Side-chain swaps in a nanobody against the copper chaperone CopZ

The site on CopZ, a copper chaperone from Syntrophomonadaceae, posed a mixed chemical problem. Nonpolar side chains lay among amides, carboxylates and glycine-containing loops, so a binder had to cover greasy surface without leaving polar groups stranded from water. All structures and binding outcomes described here were computed, and none was measured.

Target sequence: MIKKLMVEGMSCQHCKNNIETVLKQMDGINKVTAYYNEGFVNVDFDNSQVKLEDIVDQIEDLGFDVKK

Starting nanobody: EVQLVESGGGVVQPGGSLRLSCAASGFTSDLYVMYWYRQAAGIERELIAYINDRDRTFYVDSVKGRFTISRDNSENTMYLQMNSLRAEDTGLYYCARSELGLTSDGRPRYKSQHWGQGTLVTVSS

Modelled complex:
Amino acid sequence: MIKKLMVEGMSCQHCKNNIETVLKQMDGINKVTAYYNEGFVNVDFDNSQVKLEDIVDQIEDLGFDVKK
Amino acid sequence: EVQLVESGGGVVQPGGSLRLSCAASGFTSDLYVMYWYRQAAGIERELIAYINDRDRTFYVDSVKGRFTISRDNSENTMYLQMNSLRAEDTGLYYCARSELGLTSDGRPRYKSQHWGQGTLVTVSS
Repeated sequence: MIKKLMVEGMSCQHCKNNIETVLKQMDGINKVTAYYNEGFVNVDFDNSQVKLEDIVDQIEDLGFDVKK
Repeated sequence: EVQLVESGGGVVQPGGSLRLSCAASGFTSDLYVMYWYRQAAGIERELIAYINDRDRTFYVDSVKGRFTISRDNSENTMYLQMNSLRAEDTGLYYCARSELGLTSDGRPRYKSQHWGQGTLVTVSS
């Protein structure tokens, strides 16, 4: 399952690297790409192993605000 | 003035332990994330662990089970206990802190990032 998450507060390369590092380690995540200039994160995940809510919670634990 | 001061770095043999400290001062917000990063020679600075203001933690796979991040509730100090150290753990260890603000909706939002100067860890026989 592929989702584009609109994320506010990503303003730097370290922000992108943190999000990608943290999400890539979650079971069920196939691919993650954060675009801090554009303000979104693309996530490819196995919905049977991980829920979208858990992905959103991880991003917000890092202090970024997920819209939608 | 805000400040992050790392301490506890040094030289240790493989299999040894070190405890790093990061003292934070001058910060007024209760909303934050604090991090440890590591920079080995010739490599980009990489996240290794974080702890947020609600004690949610994260570790990269290469340090899971060996490193423990913690926070002293009575001090503005974060710790990194490093056990079973390996030569690959050699590097400059940075403390960092993301300050969060609240949006008009009351949600946490990244506001600024602050860095310490780094403390050197050398694992060698």

Residues were numbered sequentially along each chain, not by an antibody scheme. In the starting model, the binder's CDR1, CDR2 and nearby framework faced the target helices bearing N18, V22, Q25, D61 and L62. CDR3 reached the target loops around G9 and G63 and the strand residues E8 and D65. Each mutant was compared with the incumbent, the best design up to that point.

1. In the Y50L mutant, the binder's predicted hold on the target was weaker. Y50 in CDR2 had rested against target V22 and L62 and hydrogen-bonded to target Q58. Leucine kept the nonpolar character but had neither the ring's reach nor its hydroxyl, and may have covered this helical surface poorly. The mutant could not be placed reliably on the target, so its new contacts were unknown, and Y50 stayed.

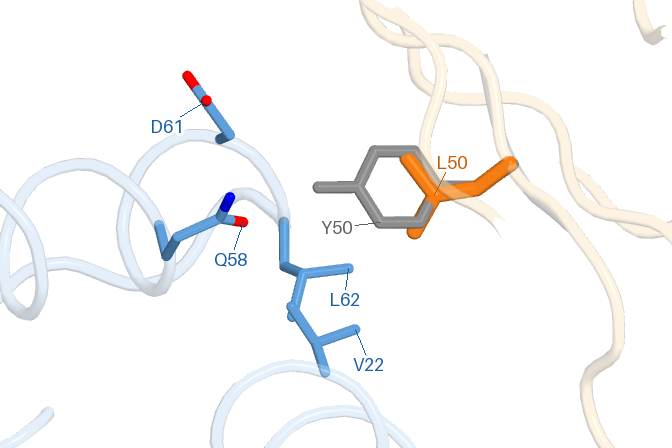
Y50L overlaid on the incumbent's pose near target V22, Q58, D61 and L62, with the old side chain gray, the new one orange and target residues blue. Dashes in these pictures mark polar contacts in a single prediction; the text counts only contacts that most of the models share.

2. Were the binder to take on L100G and R107H, the expected result would be a large loss of binding. In CDR3, L100 had lain against target G63, while R107 had leaned on target D65 and formed a salt bridge with it. Glycine offered no side chain to pack, and histidine was shorter than arginine and probably uncharged. No dependable pose emerged, the two effects could not be separated, and both swaps were dropped.

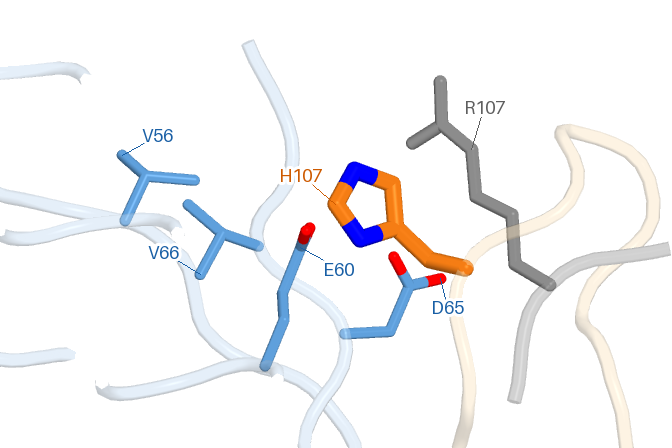
R107H overlaid on the incumbent's pose, with target V56, E60, D65 and V66.

3. After R109E, the computed affinity for the target was about the same. The CDR3 arginine had formed a salt bridge with target E8, whereas the glutamate only grazed target G63. That a full charge reversal cost so little suggested the bridge was worth little, as is common for ion pairs open to water. The starting design remained the incumbent.

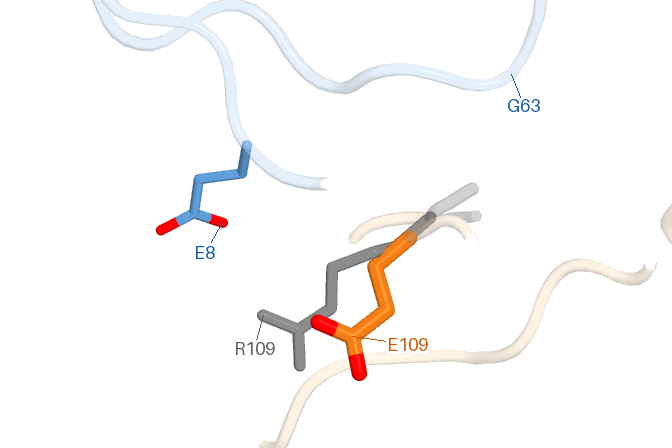
R109E with target E8 and G63.

4. D30K with N52S versus the incumbent came out roughly a tie in predicted binding. Position 30 in CDR1 had no lasting target contact with either charge. In CDR2, N52 had hydrogen-bonded to the backbone of target D61, and serine also bonded to that residue. Binder Y50 gained a hydrogen bond to target D61, while binder V33 lost its packing on target L62. These shifts may have offset one another, and neither swap was kept.

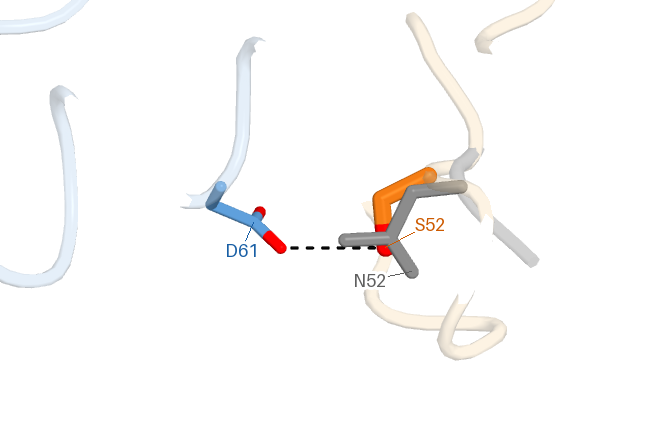
N52S beside target D61.

5. Y35D with Y59N was predicted, relative to the incumbent, to be strongly detrimental to binding. Y35 in CDR1 had only brushed target N18 and L62, and Y59 in CDR2 had bonded to target Q25 through its backbone, which asparagine could in principle also do. These modest contacts did not explain so large a loss, and the mutant gave no trustworthy pose. A carboxylate near the nonpolar target L62, or lost support for neighboring binder residues, may have contributed. Both tyrosines stayed.

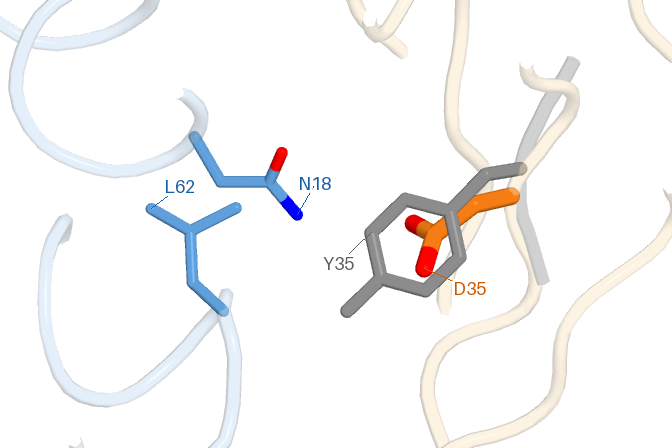
Y35D with target N18 and L62.

6. In the mutant carrying F58E and Y59L, the modelled hold on the target was weaker. The ring of F58 in CDR2 had covered target T21, V22 and Q25, next to the bond from the Y59 backbone to target Q25. Glutamate seemed a poor substitute, since covering that surface would mean stripping water from a charge. However, the binding geometry was uncertain and a share for Y59L could not be excluded. The pair was discarded.

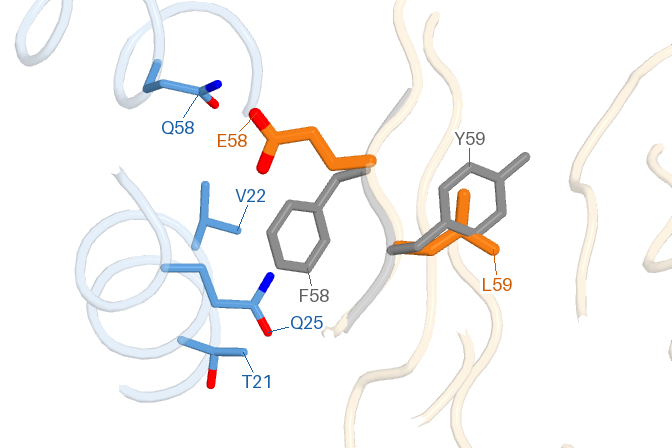
F58E and Y59L overlaid on the incumbent's pose, with target T21, V22, Q25 and Q58.

7. Were the binder to take on K111I, the predicted result would be essentially no change in binding. Neither lysine nor isoleucine at this CDR3 position touched the target consistently. The salt bridge between binder R109 and target E8 disappeared, again without evident cost, in agreement with mutant 3. The incumbent was unchanged.

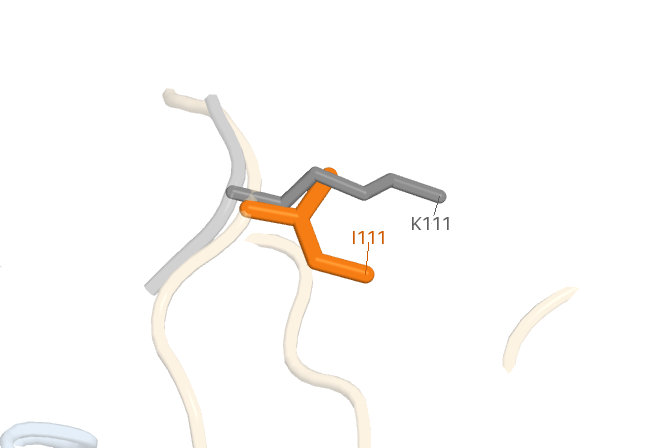
K111I, with no target residue near enough to be drawn.

8. After Y110P, the predicted affinity for the target was higher. Y110 in CDR3 had packed against target G9, C15 and F64 and shared a backbone-to-backbone hydrogen bond with target G63. Proline, which has no backbone NH, lacked that bond and instead nestled against target G9, G63 and F64. Binder Y50 also lost its hydrogen bond to target Q58. A close fit to the target loops, or a stiffer CDR3, may have outweighed the missing bonds. The Y110P design became the incumbent.

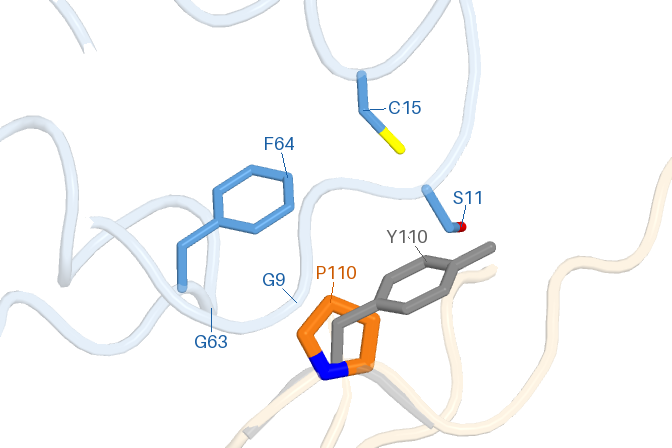
Y110P with target G9, S11, C15, G63 and F64.

9. V33L with N52K versus the incumbent left the advantage in computed binding with the incumbent. Leucine in CDR1 still touched target L62, and lysine in CDR2 kept the hydrogen bond to the backbone of target D61 while also lying against that residue. Binder Y50 gained hydrogen bonds to target Q58 and D61, and binder R56 stopped packing on target D61. The contacts did not readily explain the loss, although the larger side chains may have crowded the site. Neither swap was carried forward.

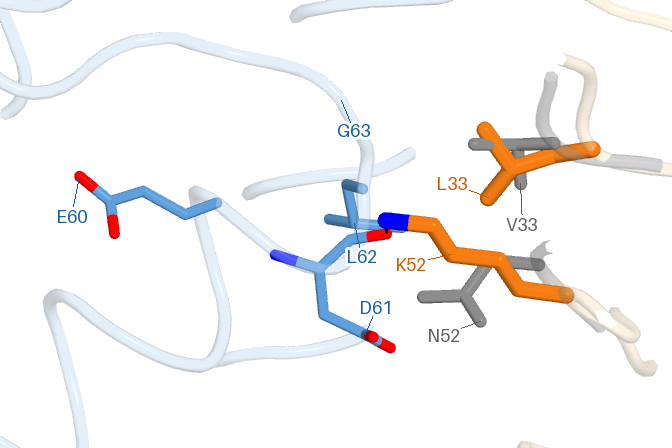
V33L and N52K with target E60, D61, L62 and G63.

10. V33K with Y50R was expected to be severely detrimental to binding relative to the incumbent. Binder V33 and Y50 had both pressed on target L62, and the swaps put positive charges where those side chains had met the leucine. The acidic target D61 next door apparently offered no rescue. The cost of burying charge was a plausible cause, but the mutant had no well-defined pose and neither swap was tested alone. Both were rejected.

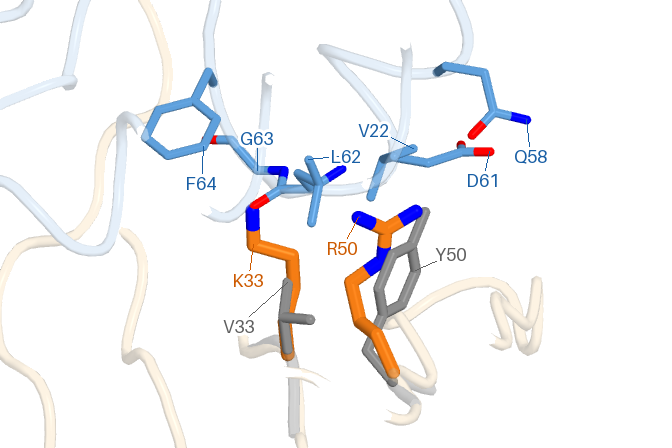
Y50R and V33K overlaid on the incumbent's pose, with target V22, Q58, D61, L62, G63 and F64.

11. In the P110L mutant, the binder's computed hold on the target was weaker. Leucine restored the backbone hydrogen bond with target G63 but lost proline's packing against target G9, G63 and F64. This suggested that neither that bond nor a greasy side chain was sufficient, and that the residue's fit against the loops mattered. P110 was retained.

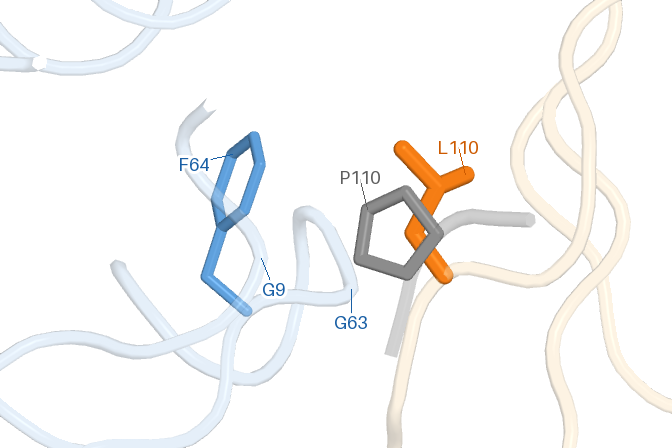
P110L with target G9, G63 and F64.

12. Were the binder to take on D53Y and P110Q, the modelled result would be an improvement in binding. Position 53 in CDR2 made no persistent target contact before or after. Q110 gave up proline's contact with target G9 but kept the packing on target G63 and F64, recovered the backbone bond with G63, and added a hydrogen bond to the backbone of target L62. A slender side chain ending in an amide seemed well suited to this exposed main chain. The contacts pointed to Q110, but an indirect effect of Y53 remained possible. Both swaps entered the incumbent.

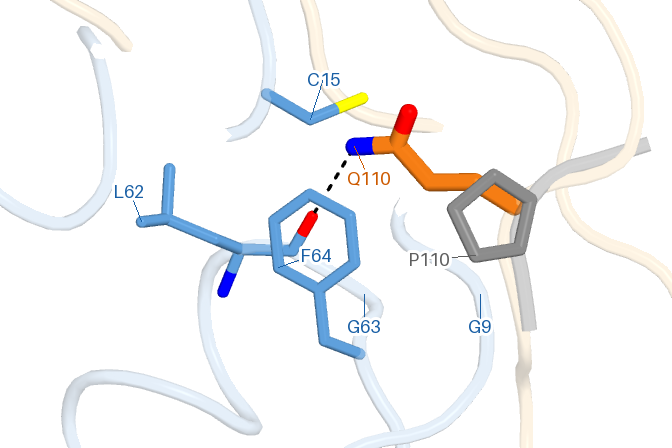
P110Q with target G9, C15, L62, G63 and F64.

13. After V33T, the predicted affinity for the target was much lower. Threonine had nearly valine's shape, with a hydroxyl in place of a methyl, yet it no longer held contact with target L62. Packing was also lost between binder R56 and target D61, binder L100 and target G63, and binder R109 and target E8, while binder N52 gained a hydrogen bond to target D61. The spread of these losses suggested that the small nonpolar contact helped seat both CDR2 and CDR3. V33 stayed.

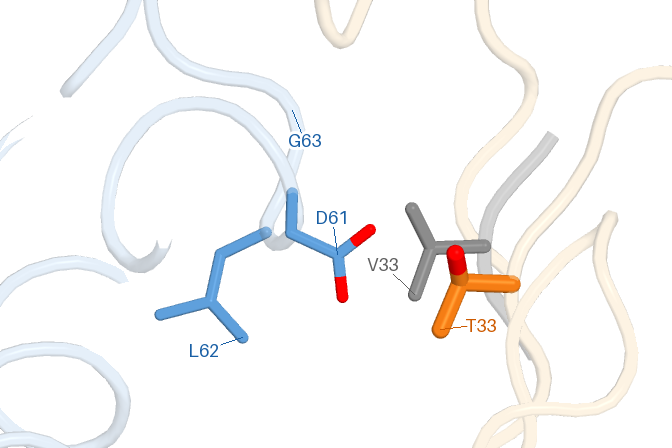
V33T with target D61, L62 and G63.

14. Y35T with Q110I versus the incumbent gave the incumbent a large advantage in predicted binding. Isoleucine lacked the amide with which Q110 had reached the backbone of target L62, and its branching may have hindered the fit at target G63 and F64. Threonine removed the ring that had lightly touched target N18 and L62. With no credible pose, the loss could not be assigned to either swap, although both mutants that replaced Y35 had fared very poorly. The pair was dropped.

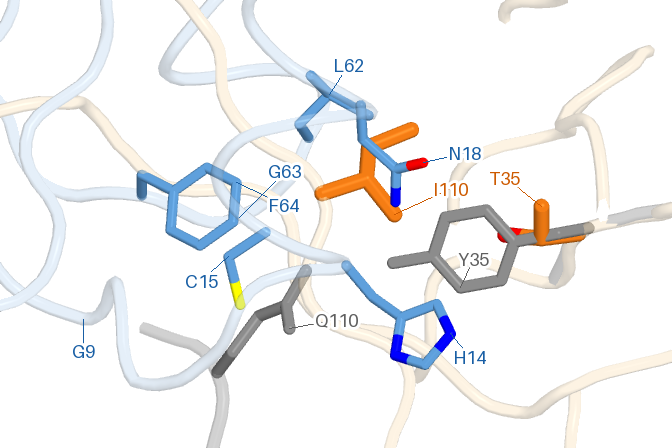
Q110I and Y35T overlaid on the incumbent's pose, with target G9, H14, C15, N18, L62, G63 and F64.

15. R109L with K111I was predicted, relative to the incumbent, to be beneficial for binding. R109 had lain against target E8 and G9 and formed a salt bridge with E8, but its charge had also sat near the like charge of target K67. Leucine kept the packing, extended it to target F64 and removed that repulsion. I111 still made no stable target contact, and binder R56 lost its packing on target D61. Since K111I alone had been neutral, R109L was the likelier source of the gain, though that test had used an earlier background. Both swaps were carried forward.

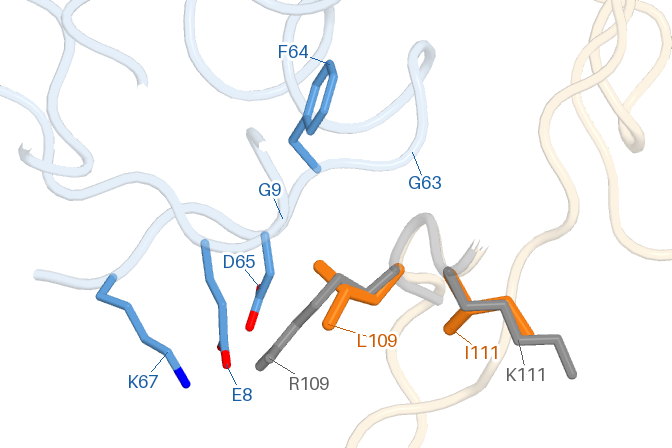
R109L and K111I with target E8, G9, G63, F64, D65 and K67.

16. In the F58Y mutant, the binder's predicted hold on the target was far weaker. Tyrosine kept phenylalanine's packing against target V22 and Q25 and even added a hydrogen bond to Q25, so the contacts did not account for the result. The hydroxyl may have cost more to remove from water than its new bond repaid. F58 was retained.

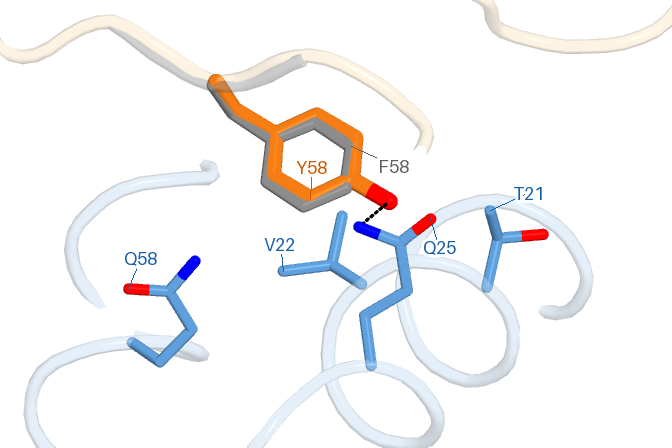
F58Y with target T21, V22, Q25 and Q58.

The best design overall was mutant 15, which differed from the start by D53Y, R109L, Y110Q and K111I. It was predicted to bind far better than the starting nanobody, and its interface was modelled with confidence.

Final sequence: EVQLVESGGGVVQPGGSLRLSCAASGFTSDLYVMYWYRQAAGIERELIAYINYRDRTFYVDSVKGRFTISRDNSENTMYLQMNSLRAEDTGLYYCARSELGLTSDGRPLQISQHWGQGTLVTVSS

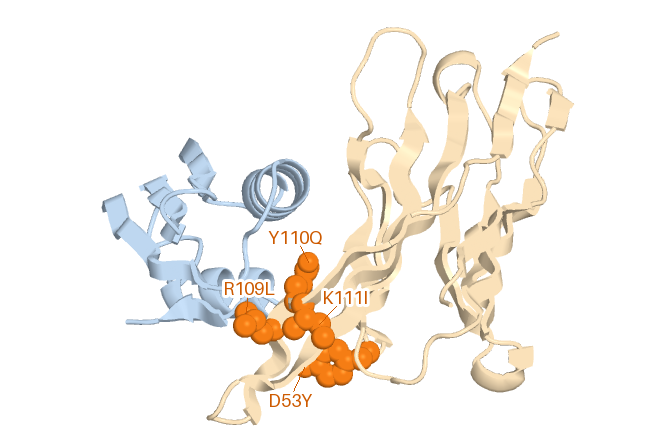
The final complex, with the target pale blue, the binder pale orange and the side chains changed from the start shown as orange spheres.

Taken together, the predictions favored uncharged, closely fitting cover for the target helices, with binder V33 and Y50 on target L62 and binder F58 on target V22 and Q25. Around this core, binder Y37 and L47 met target N18, binder W115 met target H14, and binder Y59 and D61 bonded to target Q25. Binder N52 and R56 engaged target D61, though none of these surrounding positions was tested alone. In CDR3, the predictions favored a nonpolar leucine at 109 and, at 110, a glutamine that both packed on the target loop and bonded to its backbone. Those preferences came from paired swaps, as did the case for keeping binder Y35, L100 against target G63, and the positive R107 opposite target D65.

The predictions disfavored a hydroxyl at binder position 33 or 58, leucine at 50 or 110, and combinations that brought charge to 33, 35, 50 or 58. The salt bridge to target E8 appeared dispensable, and extra hydrogen bonds were no guarantee of better predicted binding. The favored binder kept its valine and aromatic rings against the helices and fitted CDR3 closely to the target loop at G63 and F64.